# Nanobody variants against a bacterial HTH tetR-type domain-containing protein

The target is a bacterial HTH tetR-type domain-containing protein.

Target sequence: MPRAFTEAKRSEIKEKIMETALELFHDKGVKSLSIGELTKRVGIAQGSFYNFWKDKDSLIIELITYRWLQKLDNIEKEFCNSLEDPAGFLSDIIYSYSMDIMIKIKTQPIYKEAFKIFREKGRDKVNKIENFYAEFLSKLINYWKENSAVKTVNKQGLVNLFTGSFILCSNYGYFDEEYFDEILRIYVDSAVNKYIEAAI

Starting nanobody, numbered sequentially along the chain: EVQLVESGGGLVQPGGSLRLSCAASDYKFRYSARGWYRQAPGKGREFVAAILPDGDTIYADSVKGRFTISRDNSKNTVYLQMNSLRAEDTAVYYCAAGPLSSPKTAYWGQGTQVTVSS

Predicted complex (target, then binder):
């Protein structure tokens, strides 16, 4: 009889399910892939999936946030490079993040489906993503204050800037293709400069 | 000024392999998308592969399964491992950095020649 999962074993299984799901959803799209097929490939009972997730939509949302957490961790390693120009640093991050979303929506089935879930399930799914932005911004703003790089920062303004950029990029198809990059850059640069007052 | 320095191009026989490197000096490219494009004689520049800051990779259909893009953030360097090379892969390969969905605003290297010939 198998032992009860240790916390380390449970985390290992969850990560294996998530990585396997990324591979399968990349090729087949989320609607065509069942929980049964996923669990079969991982080598676990189908019912074991529900030890980790309520449903397939919950898995999809966690896969997206897993990738975003990895990106934010990498940016944290570069905070020391933000001190000369905090507004420029954050503006470049938001612009780069936004353009990556456009590429992923265009090229990856899991991201296409994730954005359909966000539209259909409404505000509650957006709130989880906003919490990740807010946490990241808190760390960055604290780093700036500890190093006297800024006078004032409107954190809530910046959280809404992230959300606005997300909405623009997930709806890039409504824009004239040759103008979208310029509009996005103007929006991001202007908003960041409004909400961050750098130290002299 | 941002600099992208490519290396690893050359002459190779069909079925052979090459590994291209692209080193960047600016720290911002550690959290930016990086990629490779190529331009064959008489053709426009075409997308080959990209690696996003979170590690996701994207490949043109013509190179899937044969080419692998990777990055080493400690060296701020991106690699393109090209296996099972074909004559049609002959081109100048350009590395790029920044918002790769917008080639007008991306940063480009000077290019390295890859020639696949018997």
């Amino acid at each position: 009889m198998p032992r009860a999962f240790t916390e380390a074993k449970r985390s290992e299984i969850k990560e294996k399910i998530m990585e396997t799901a990324l591979e399968l959803f990349h090729d087949k799209g989320v609607k065509s892939l069942s929980i049964g097929e996923l669990t079969k490939r991982v080598g676990i009972a189908q019912g074991s999936f529900y030890n980790f997730w309520k449903d397939k939509d919950s898995l999809i949302i966690e896969l997206i946030t897993y990738r975003w957490l990895q990106k934010l961790d990498n940016i944290e390693k570069e905070f020391c490079n933000s001190l000369e120009d905090p507004a420029g640093f954050l503006s470049d991050i938001i612009y780069s993040y936004s353009m990556d979303i456009m590429i992923k929506i265009k090229t990856q089935p899991i991201y296409k489906e994730a954005f359909k879930i966000f539209r259909e399930k409404g505000r509650d799914k957006v709130n989880k993503i906003e919490n990740f932005y807010a946490e990241f911004l808190s760390k960055l703003i604290n780093y700036w204050k500890e190093n006297s790089a800024v006078k004032t920062v409107n954190k809530q303004g910046l959280v809404n800037l992230f959300t606005g950029s997300f909405i623009l990029c997930s709806n890039y198809g409504y824009f004239d293709e040759e103008y979208f990059d310029e509009i996005l850059r103007i929006y991001v640069d202007s908003a960041v400069n409004k909400y961050i007052e750098a130290a002299i | 000024e941002v600099q992208l320095v490519e290396s690893g191009g050359g002459l190779v026989q069909p079925g052979g392999s090459l590994r291209l490197s692209c080193a960047a000096s600016d720290y911002k490219f550690r959290y930016s998308a990086r990629g490779w494009y190529r331009q064959a004689p008489g053709k426009g520049r075409e997308f080959v592969a990209a690696i996003l800051p979170d590690g996701d990779t994207i490949y043109a259909d013509s190179v899937k399964g044969r080419f692998t893009i990777s990055r080493d953030n400690s060296k701020n360097t991106v690699y393109l491992q090209m296996n099972s090379l074909r004559a049609e892969d002959t081109a100048v390969y350009y590395c790029a950095a920044g918002p790769l969905s917008s080639p007008k605003t991306a940063y480009w290297g000077q290019g390295t020649q890859v020639t696949v010939s018997s």

All structures and binding outcomes here are computational predictions, and none comes from an assay.

## Variant 1: Tyr27→Trp/Ser101→Asp

When Tyr27→Trp/Ser101→Asp is applied to the binder, binding is predicted to weaken relative to the parent (the best design so far, here the starting nanobody). In the parent, CDR1 Tyr27 rests against target Asn81 and Phe89 and hydrogen-bonds to the Asn81 backbone, while CDR3 Ser101 lies against target Ile103. The variant cannot be placed reliably. Losing the tyrosine hydroxyl or bringing a charge beside isoleucine could each be costly. Neither change is kept.

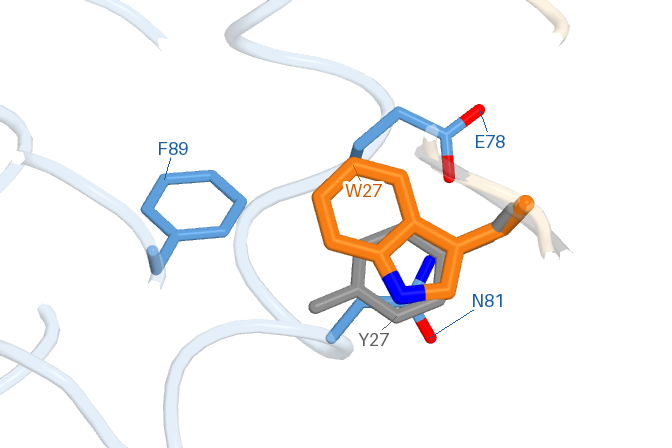
Tyr27→Trp near target Glu78, Asn81 and Phe89, with the old side chain gray, the new one orange and target residues blue. Throughout, dashed lines are the polar contacts of just the one model drawn; the discussion ignores those that don't recur across predictions.

## Variant 2: Arg30→Ile/Ala33→Leu

Under Arg30→Ile/Ala33→Leu, the modelled interaction is strongly disfavoured, and the parent stays. In CDR1, Arg30 forms a salt bridge with target Glu78, and Ala33 grazes target Ser96 and Asp100. Isoleucine cannot pair with a carboxylate, and leucine may crowd a polar patch, but no dependable complex emerges to test either idea.

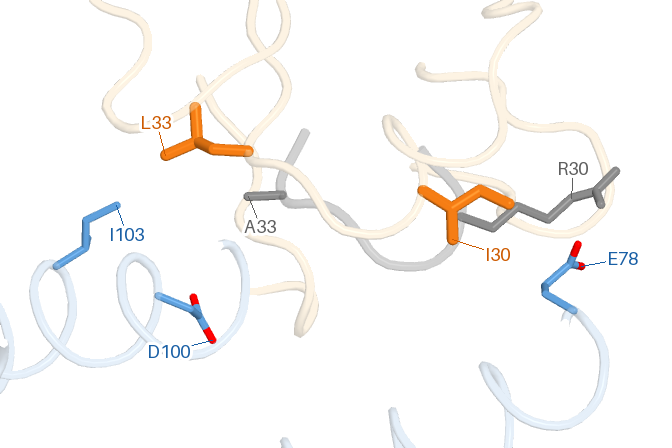
Arg30→Ile/Ala33→Leu with target Glu78, Asp100 and Ile103.

## Variant 3: Ala33→Lys/Leu52→Trp

The binder is modified through Ala33→Lys/Leu52→Trp, and its predicted affinity falls sharply. The parent's CDR2 Leu52 leans on target Lys104. Although lysine at binder position 33 could in principle pair with target Asp100, the variant finds no well-defined binding mode. Both side chains grow, so crowding is plausible. The pair is discarded.

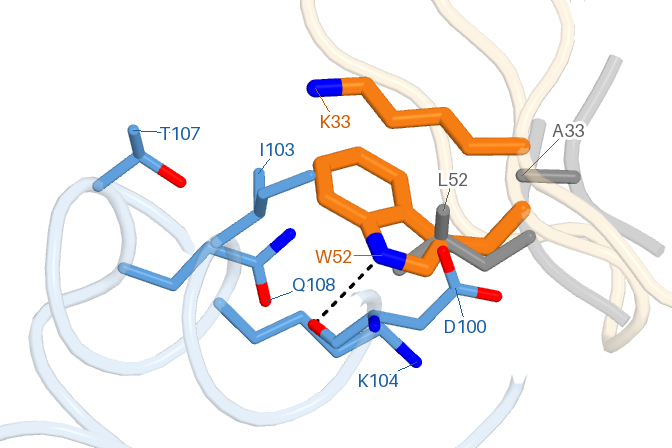
Ala33→Lys/Leu52→Trp with target Asp100, Ile103 and Lys104.

## Variant 4: Leu52→Lys/Pro53→Leu

There is reason to expect that Leu52→Lys/Pro53→Leu makes binding much weaker. The first change brings a positive charge toward target Lys104. The second replaces a compact, rigid CDR2 residue that sits against target Lys71 and Asp100. The variant's placement is uncertain, so repulsion and poor fit remain conjectures. The parent is retained.

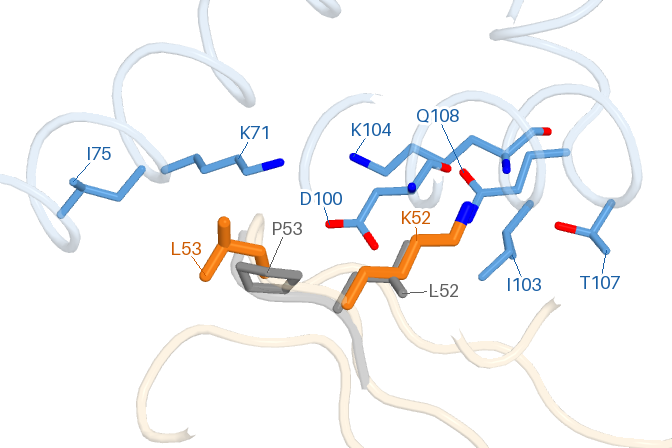
Leu52→Lys/Pro53→Leu laid onto the parent's pose, with target Lys71, Asp100 and Lys104.

## Variant 5: Asp54→Tyr/Ser102→Trp

The Asp54→Tyr/Ser102→Trp variant is assessed next, and its computed binding is far weaker than the parent's. CDR2 Asp54 touches target Arg67 and forms a salt bridge with target Lys104, while CDR3 Ser102 hydrogen-bonds to target Asp181. Large aromatics probably substitute poorly for one or both of these polar contacts, though the new contacts cannot be resolved. Both changes are dropped.

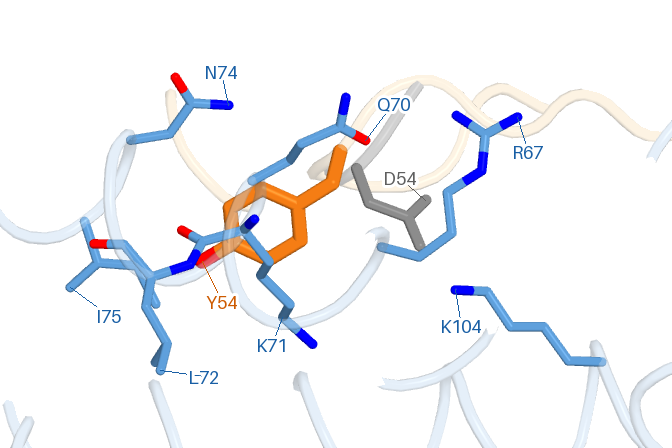
Asp54→Tyr laid onto the parent's pose, with target Arg67, Lys71 and Lys104.

## Variant 6: Ala33→Pro/Ser102→Gly

The predicted affinity of Ala33→Pro/Ser102→Gly, set against the parent, comes out far behind. Proline constrains the end of CDR1 near target Ser96 and Asp100, whereas glycine loosens CDR3 and removes the hydroxyl facing target Asp181. Either could disturb a loop, and no trustworthy structure distinguishes them. The parent stands.

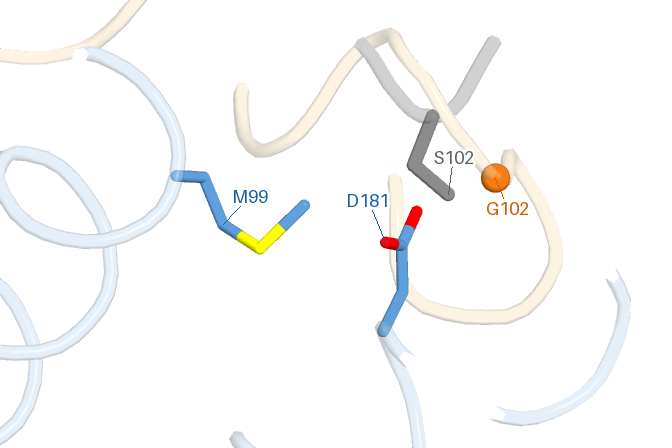
Ser102→Gly with target Met99 and Asp181.

## Variant 7: Ser101→Val

When Ser101→Val is applied alone, binding is expected to weaken, and the change is not kept. Valine would seem a natural neighbour for target Ile103, which the serine touches, yet the variant has no reliable bound arrangement. The contacts do not explain this result.

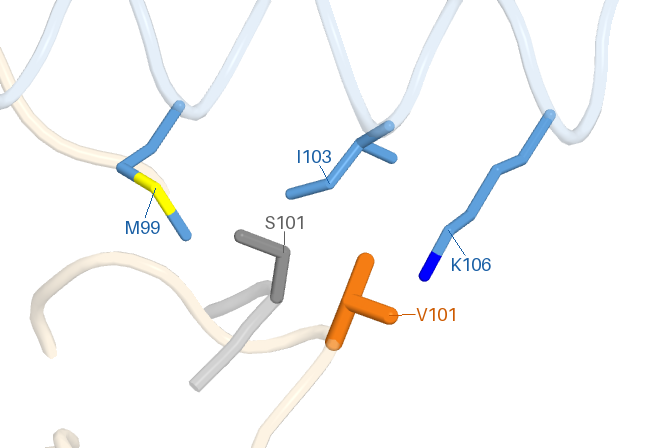
Ser101→Val with target Met99, Ile103 and Lys106.

## Variant 8: Asp54→Glu

Under Asp54→Glu, the predicted interaction is favoured, and this variant becomes the parent. Glutamate preserves the contact with target Arg67 and the salt bridge with target Lys104, although it approaches the like charge of target Asp100. Binder Leu52 now reaches Asp100 as binder Pro53 leaves it, and binder Asp56 gains a hydrogen bond to target Tyr111. The extra methylene may let CDR2 settle better while keeping its charge pairing.

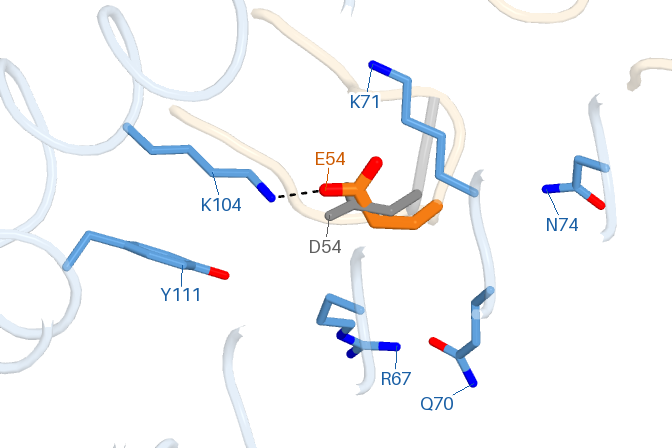
Asp54→Glu with target Arg67, Lys71, Lys104 and Tyr111.

## Variant 9: Pro53→Leu/Glu54→Trp

With the binder modified through Pro53→Leu/Glu54→Trp, computed affinity falls. The parent's Pro53 touches target Lys71 and makes a backbone hydrogen bond to target Asn74. The variant binds in a different pose, with Leu53 against target Ser96 and Trp54 against target Lys71, Ile75, Ser96 and Tyr97. This packing apparently fails to repay the lost polar contacts, including the salt bridge to target Lys104. The parent is unchanged.

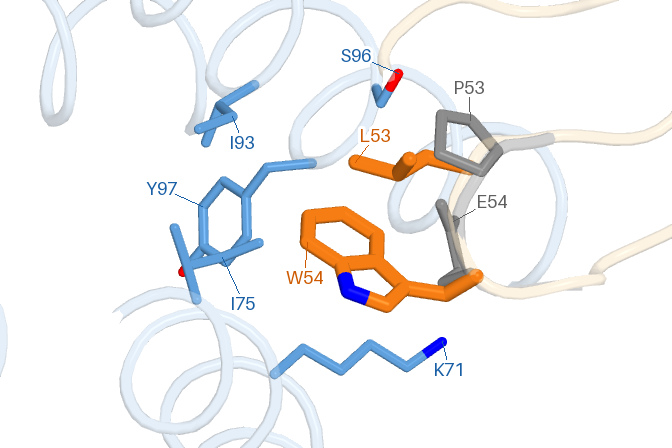
Pro53→Leu/Glu54→Trp with target Lys71, Ile75, Ser96 and Tyr97, the old binder laid onto the new pose.

## Variant 10: Pro53→Arg

Pro53→Arg can be expected to make binding much weaker, and it is set aside. No convincing complex is obtained. A long cation may fit poorly where proline meets target Lys71, and the earlier leucine variants are also consistent with limited room at this position.

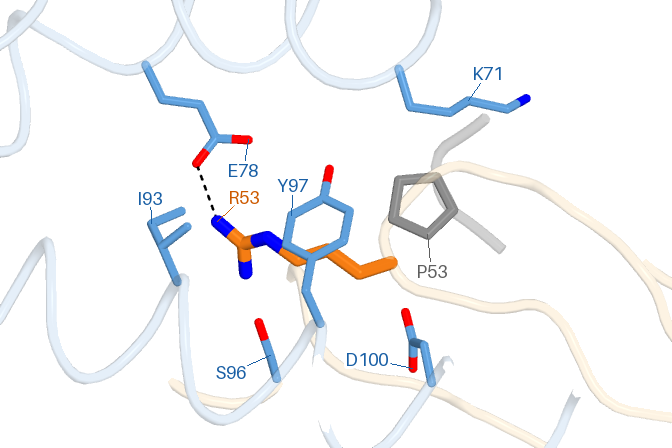
Pro53→Arg with target Lys71, Tyr97 and Asp100.

## Variant 11: Lys28→Arg/Pro53→Ala

For Lys28→Arg/Pro53→Ala, modelled binding is stronger than the parent's, and both changes are carried forward. CDR1 Arg28 only brushes target Asp92, as the lysine does, along with target Arg185. The pose shifts, and Ala53 nestles against target Ser96 and Tyr97, with a backbone hydrogen bond to target Asp100.

Binder Tyr31 gains a hydrogen bond to target Glu78, Leu52 reaches target Ile103 and Glu54 meets target Tyr97, while Tyr27 releases target Asn81 and Phe89. A small residue at position 53 may let CDR2 seat more closely, but neither change is tested alone.

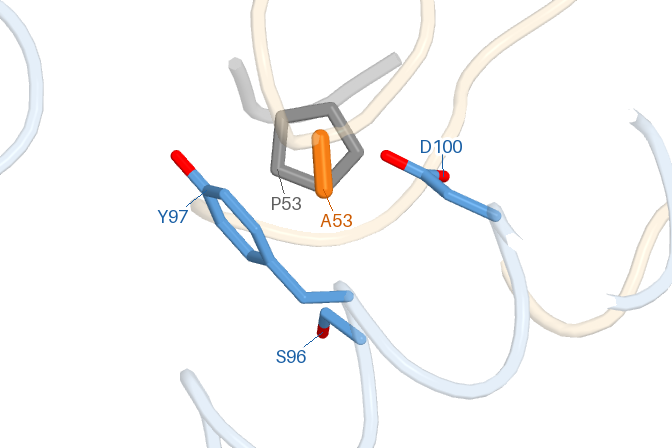
Pro53→Ala with target Ser96, Tyr97 and Asp100, the old binder laid onto the new pose.

## Variant 12: Ser101→Val

The predicted affinity of Ser101→Val, set against the current parent, comes out about even, so serine stays. In this pose, serine touches target Met102 and Ile103 and makes a backbone hydrogen bond to target Lys106. Valine keeps these contacts and adds side-chain packing against Lys106, to no evident benefit. The contrast with variant 7 suggests that the effect of a change depends on the surrounding design.

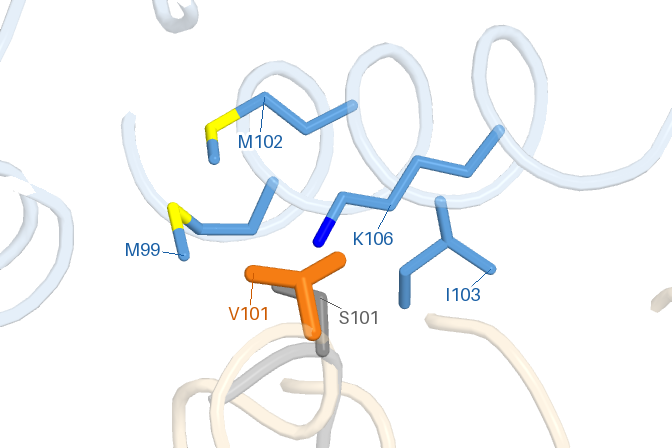
Ser101→Val with target Met102, Ile103 and Lys106.

## Variant 13: Leu52→Arg/Glu54→Val

When Leu52→Arg/Glu54→Val is applied, predicted binding weakens greatly, and the parent is retained. Leu52 covers target Asp100, Ile103 and Lys104, and Glu54 forms salt bridges with target Lys71 and Lys104. Removing an acid and adding a base beside these lysines probably spoils the charge match, although the variant cannot be positioned with confidence.

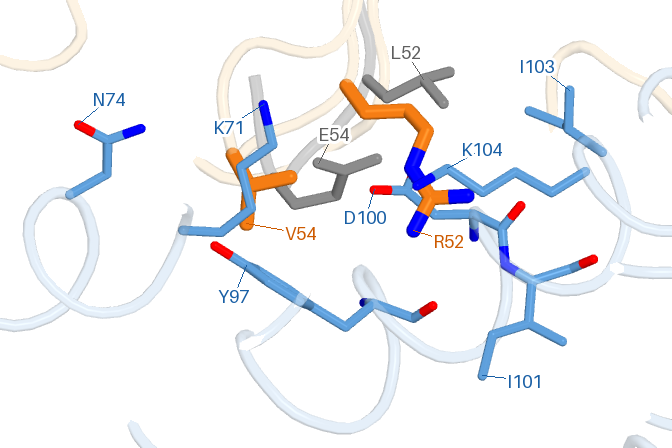
Leu52→Arg/Glu54→Val laid onto the parent's pose, with target Lys71, Asp100, Ile103 and Lys104.

## Variant 14: Arg30→Leu/Tyr31→Trp

Under Arg30→Leu/Tyr31→Trp, the computed interaction is disfavoured, and neither change is kept. Arg30 by now only skims target Asn81, and its replacement rests on target Glu78. Trp31 keeps the tyrosine's packing against target Glu78, Phe89 and Ile93, adding contact with target Ile75 and a backbone hydrogen bond to target Ser96, but loses the hydrogen bond to Glu78.

The pose shifts, restoring binder Tyr27 to target Asn81 and Phe89 while Ala53 loses target Ser96, Tyr97 and Asp100. Gains in CDR1 seem to come at the expense of CDR2.

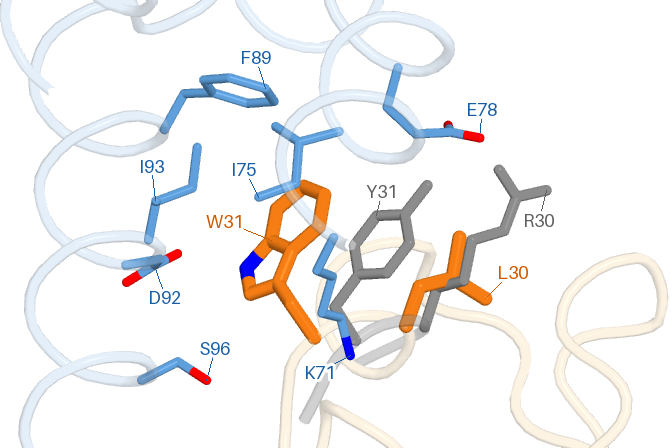
Arg30→Leu/Tyr31→Trp with target Glu78, Phe89 and Ile93, the old binder laid onto the new pose.

## Variant 15: Ser101→Thr/Ser102→Ala

The binder is modified through Ser101→Thr/Ser102→Ala, and its predicted affinity holds roughly steady. Thr101 lies against target Ile103 and Lys106, without the serine's Met102 contact or backbone hydrogen bond. Position 102 is marginal in this pose, with serine grazing target Glu177 and Asp181 and alanine only Glu177. These small exchanges appear to matter little, and the parent stays.

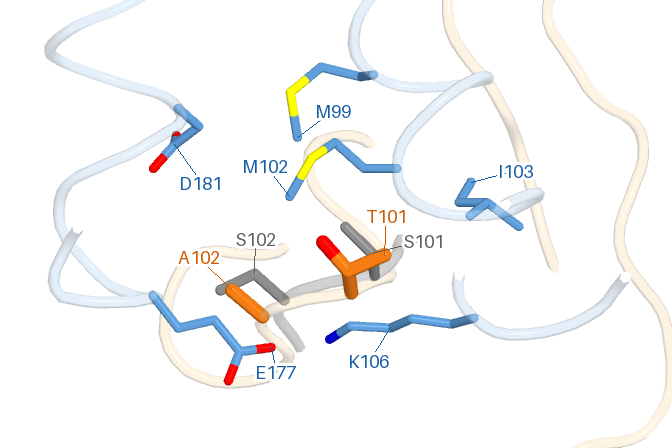
Ser101→Thr/Ser102→Ala with target Ile103, Lys106, Glu177 and Asp181.

## Variant 16: Ser101→Tyr/Thr105→Arg

There is reason to expect that Ser101→Tyr/Thr105→Arg makes binding stronger, and this variant becomes the parent. Tyr101 spans target Met99, Met102, Ile103, Lys106 and Glu177 and hydrogen-bonds to the backbone of target Asp181. In place of threonine's hydrogen bond to Asp181, Arg105 forms a salt bridge with it and hydrogen-bonds to the backbone of target Glu178.

Binder Ser102 also settles against Glu177, and binder Lys104 pairs with Glu178. An aromatic ring plausibly suits the methionine-rich patch, and arginine the acidic one, but their contributions are not separated.

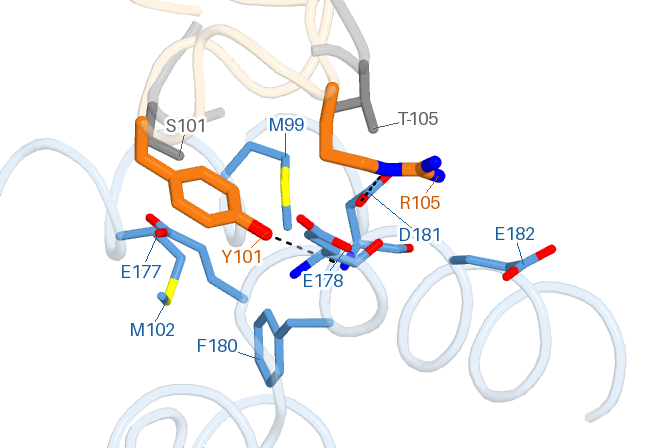
Ser101→Tyr/Thr105→Arg with target Met99, Met102, Glu178 and Asp181.

## Variant 17: Asp56→Ser/Ser102→Asn

For Asp56→Ser/Ser102→Asn, predicted binding is stronger than the parent's, and both changes are kept. CDR2 Asp56 forms salt bridges with target Arg67 and Lys71, whereas serine only brushes Lys71. Asn102 replaces simple contact with target Glu177 by a hydrogen bond to its backbone. Binder Tyr101 loses Glu177, and binder Lys104 loses its salt bridge to target Glu178. The new hydrogen bond may help, but the contacts do not readily explain a net gain.

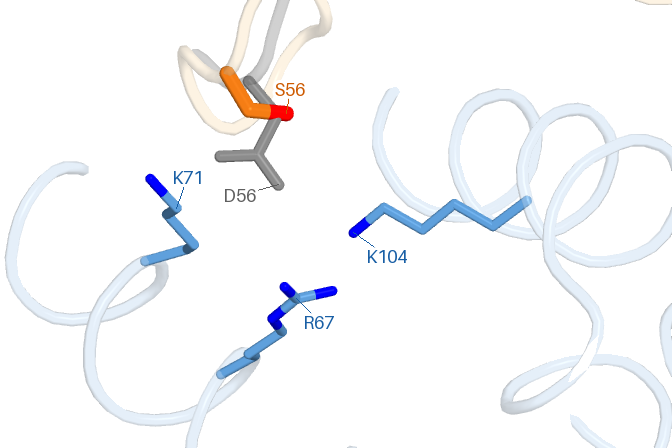
Asp56→Ser with target Arg67, Lys71 and Lys104.

## The final design

The best design overall carries Lys28→Arg/Pro53→Ala/Asp54→Glu/Asp56→Ser/Ser101→Tyr/Ser102→Asn/Thr105→Arg. It is predicted to bind far better than the starting nanobody, and its interface is modelled with confidence.

Final sequence: EVQLVESGGGLVQPGGSLRLSCAASDYRFRYSARGWYRQAPGKGREFVAAILAEGSTIYADSVKGRFTISRDNSKNTVYLQMNSLRAEDTAVYYCAAGPLYNPKRAYWGQGTQVTVSS

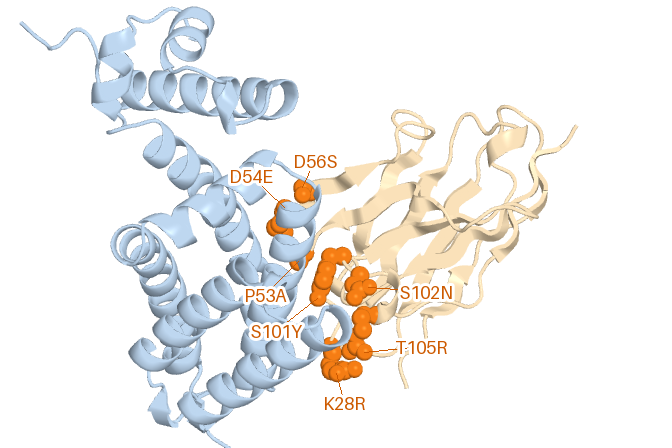
The whole final complex, with the target pale blue, the binder pale orange and side chains that differ from the start as orange spheres.

## What the target wants from a binder

In CDR1, the predictions favour Tyr31 against target Glu78, Phe89 and Ile93, with Ser32 hydrogen-bonding to target Ser96. In CDR2, they favour aliphatic Leu52 over target Asp100, Ile103 and Lys104, a small residue at 53 against target Ser96 and Tyr97, and glutamate at 54 paired with target Lys104. The backbone at 53 and 54 hydrogen-bonds to target Asp100. An acid at 56 appears dispensable.

In CDR3, they favour tyrosine at 101 across target Met99, Met102, Ile103 and Lys106, together with arginine at 105 toward target Glu178 and Asp181. Asn102 hydrogen-bonds to the backbone of target Glu177, and Pro99 rests on Asp181.

The predictions disfavour arginine at 53, the clearest single-change warning. Evidence from paired changes also argues against leucine at 53, basic or bulky residues at 52, hydrophobic replacements for the acid at 54, larger residues or proline at 33, and tryptophan at 27, 31 or 102.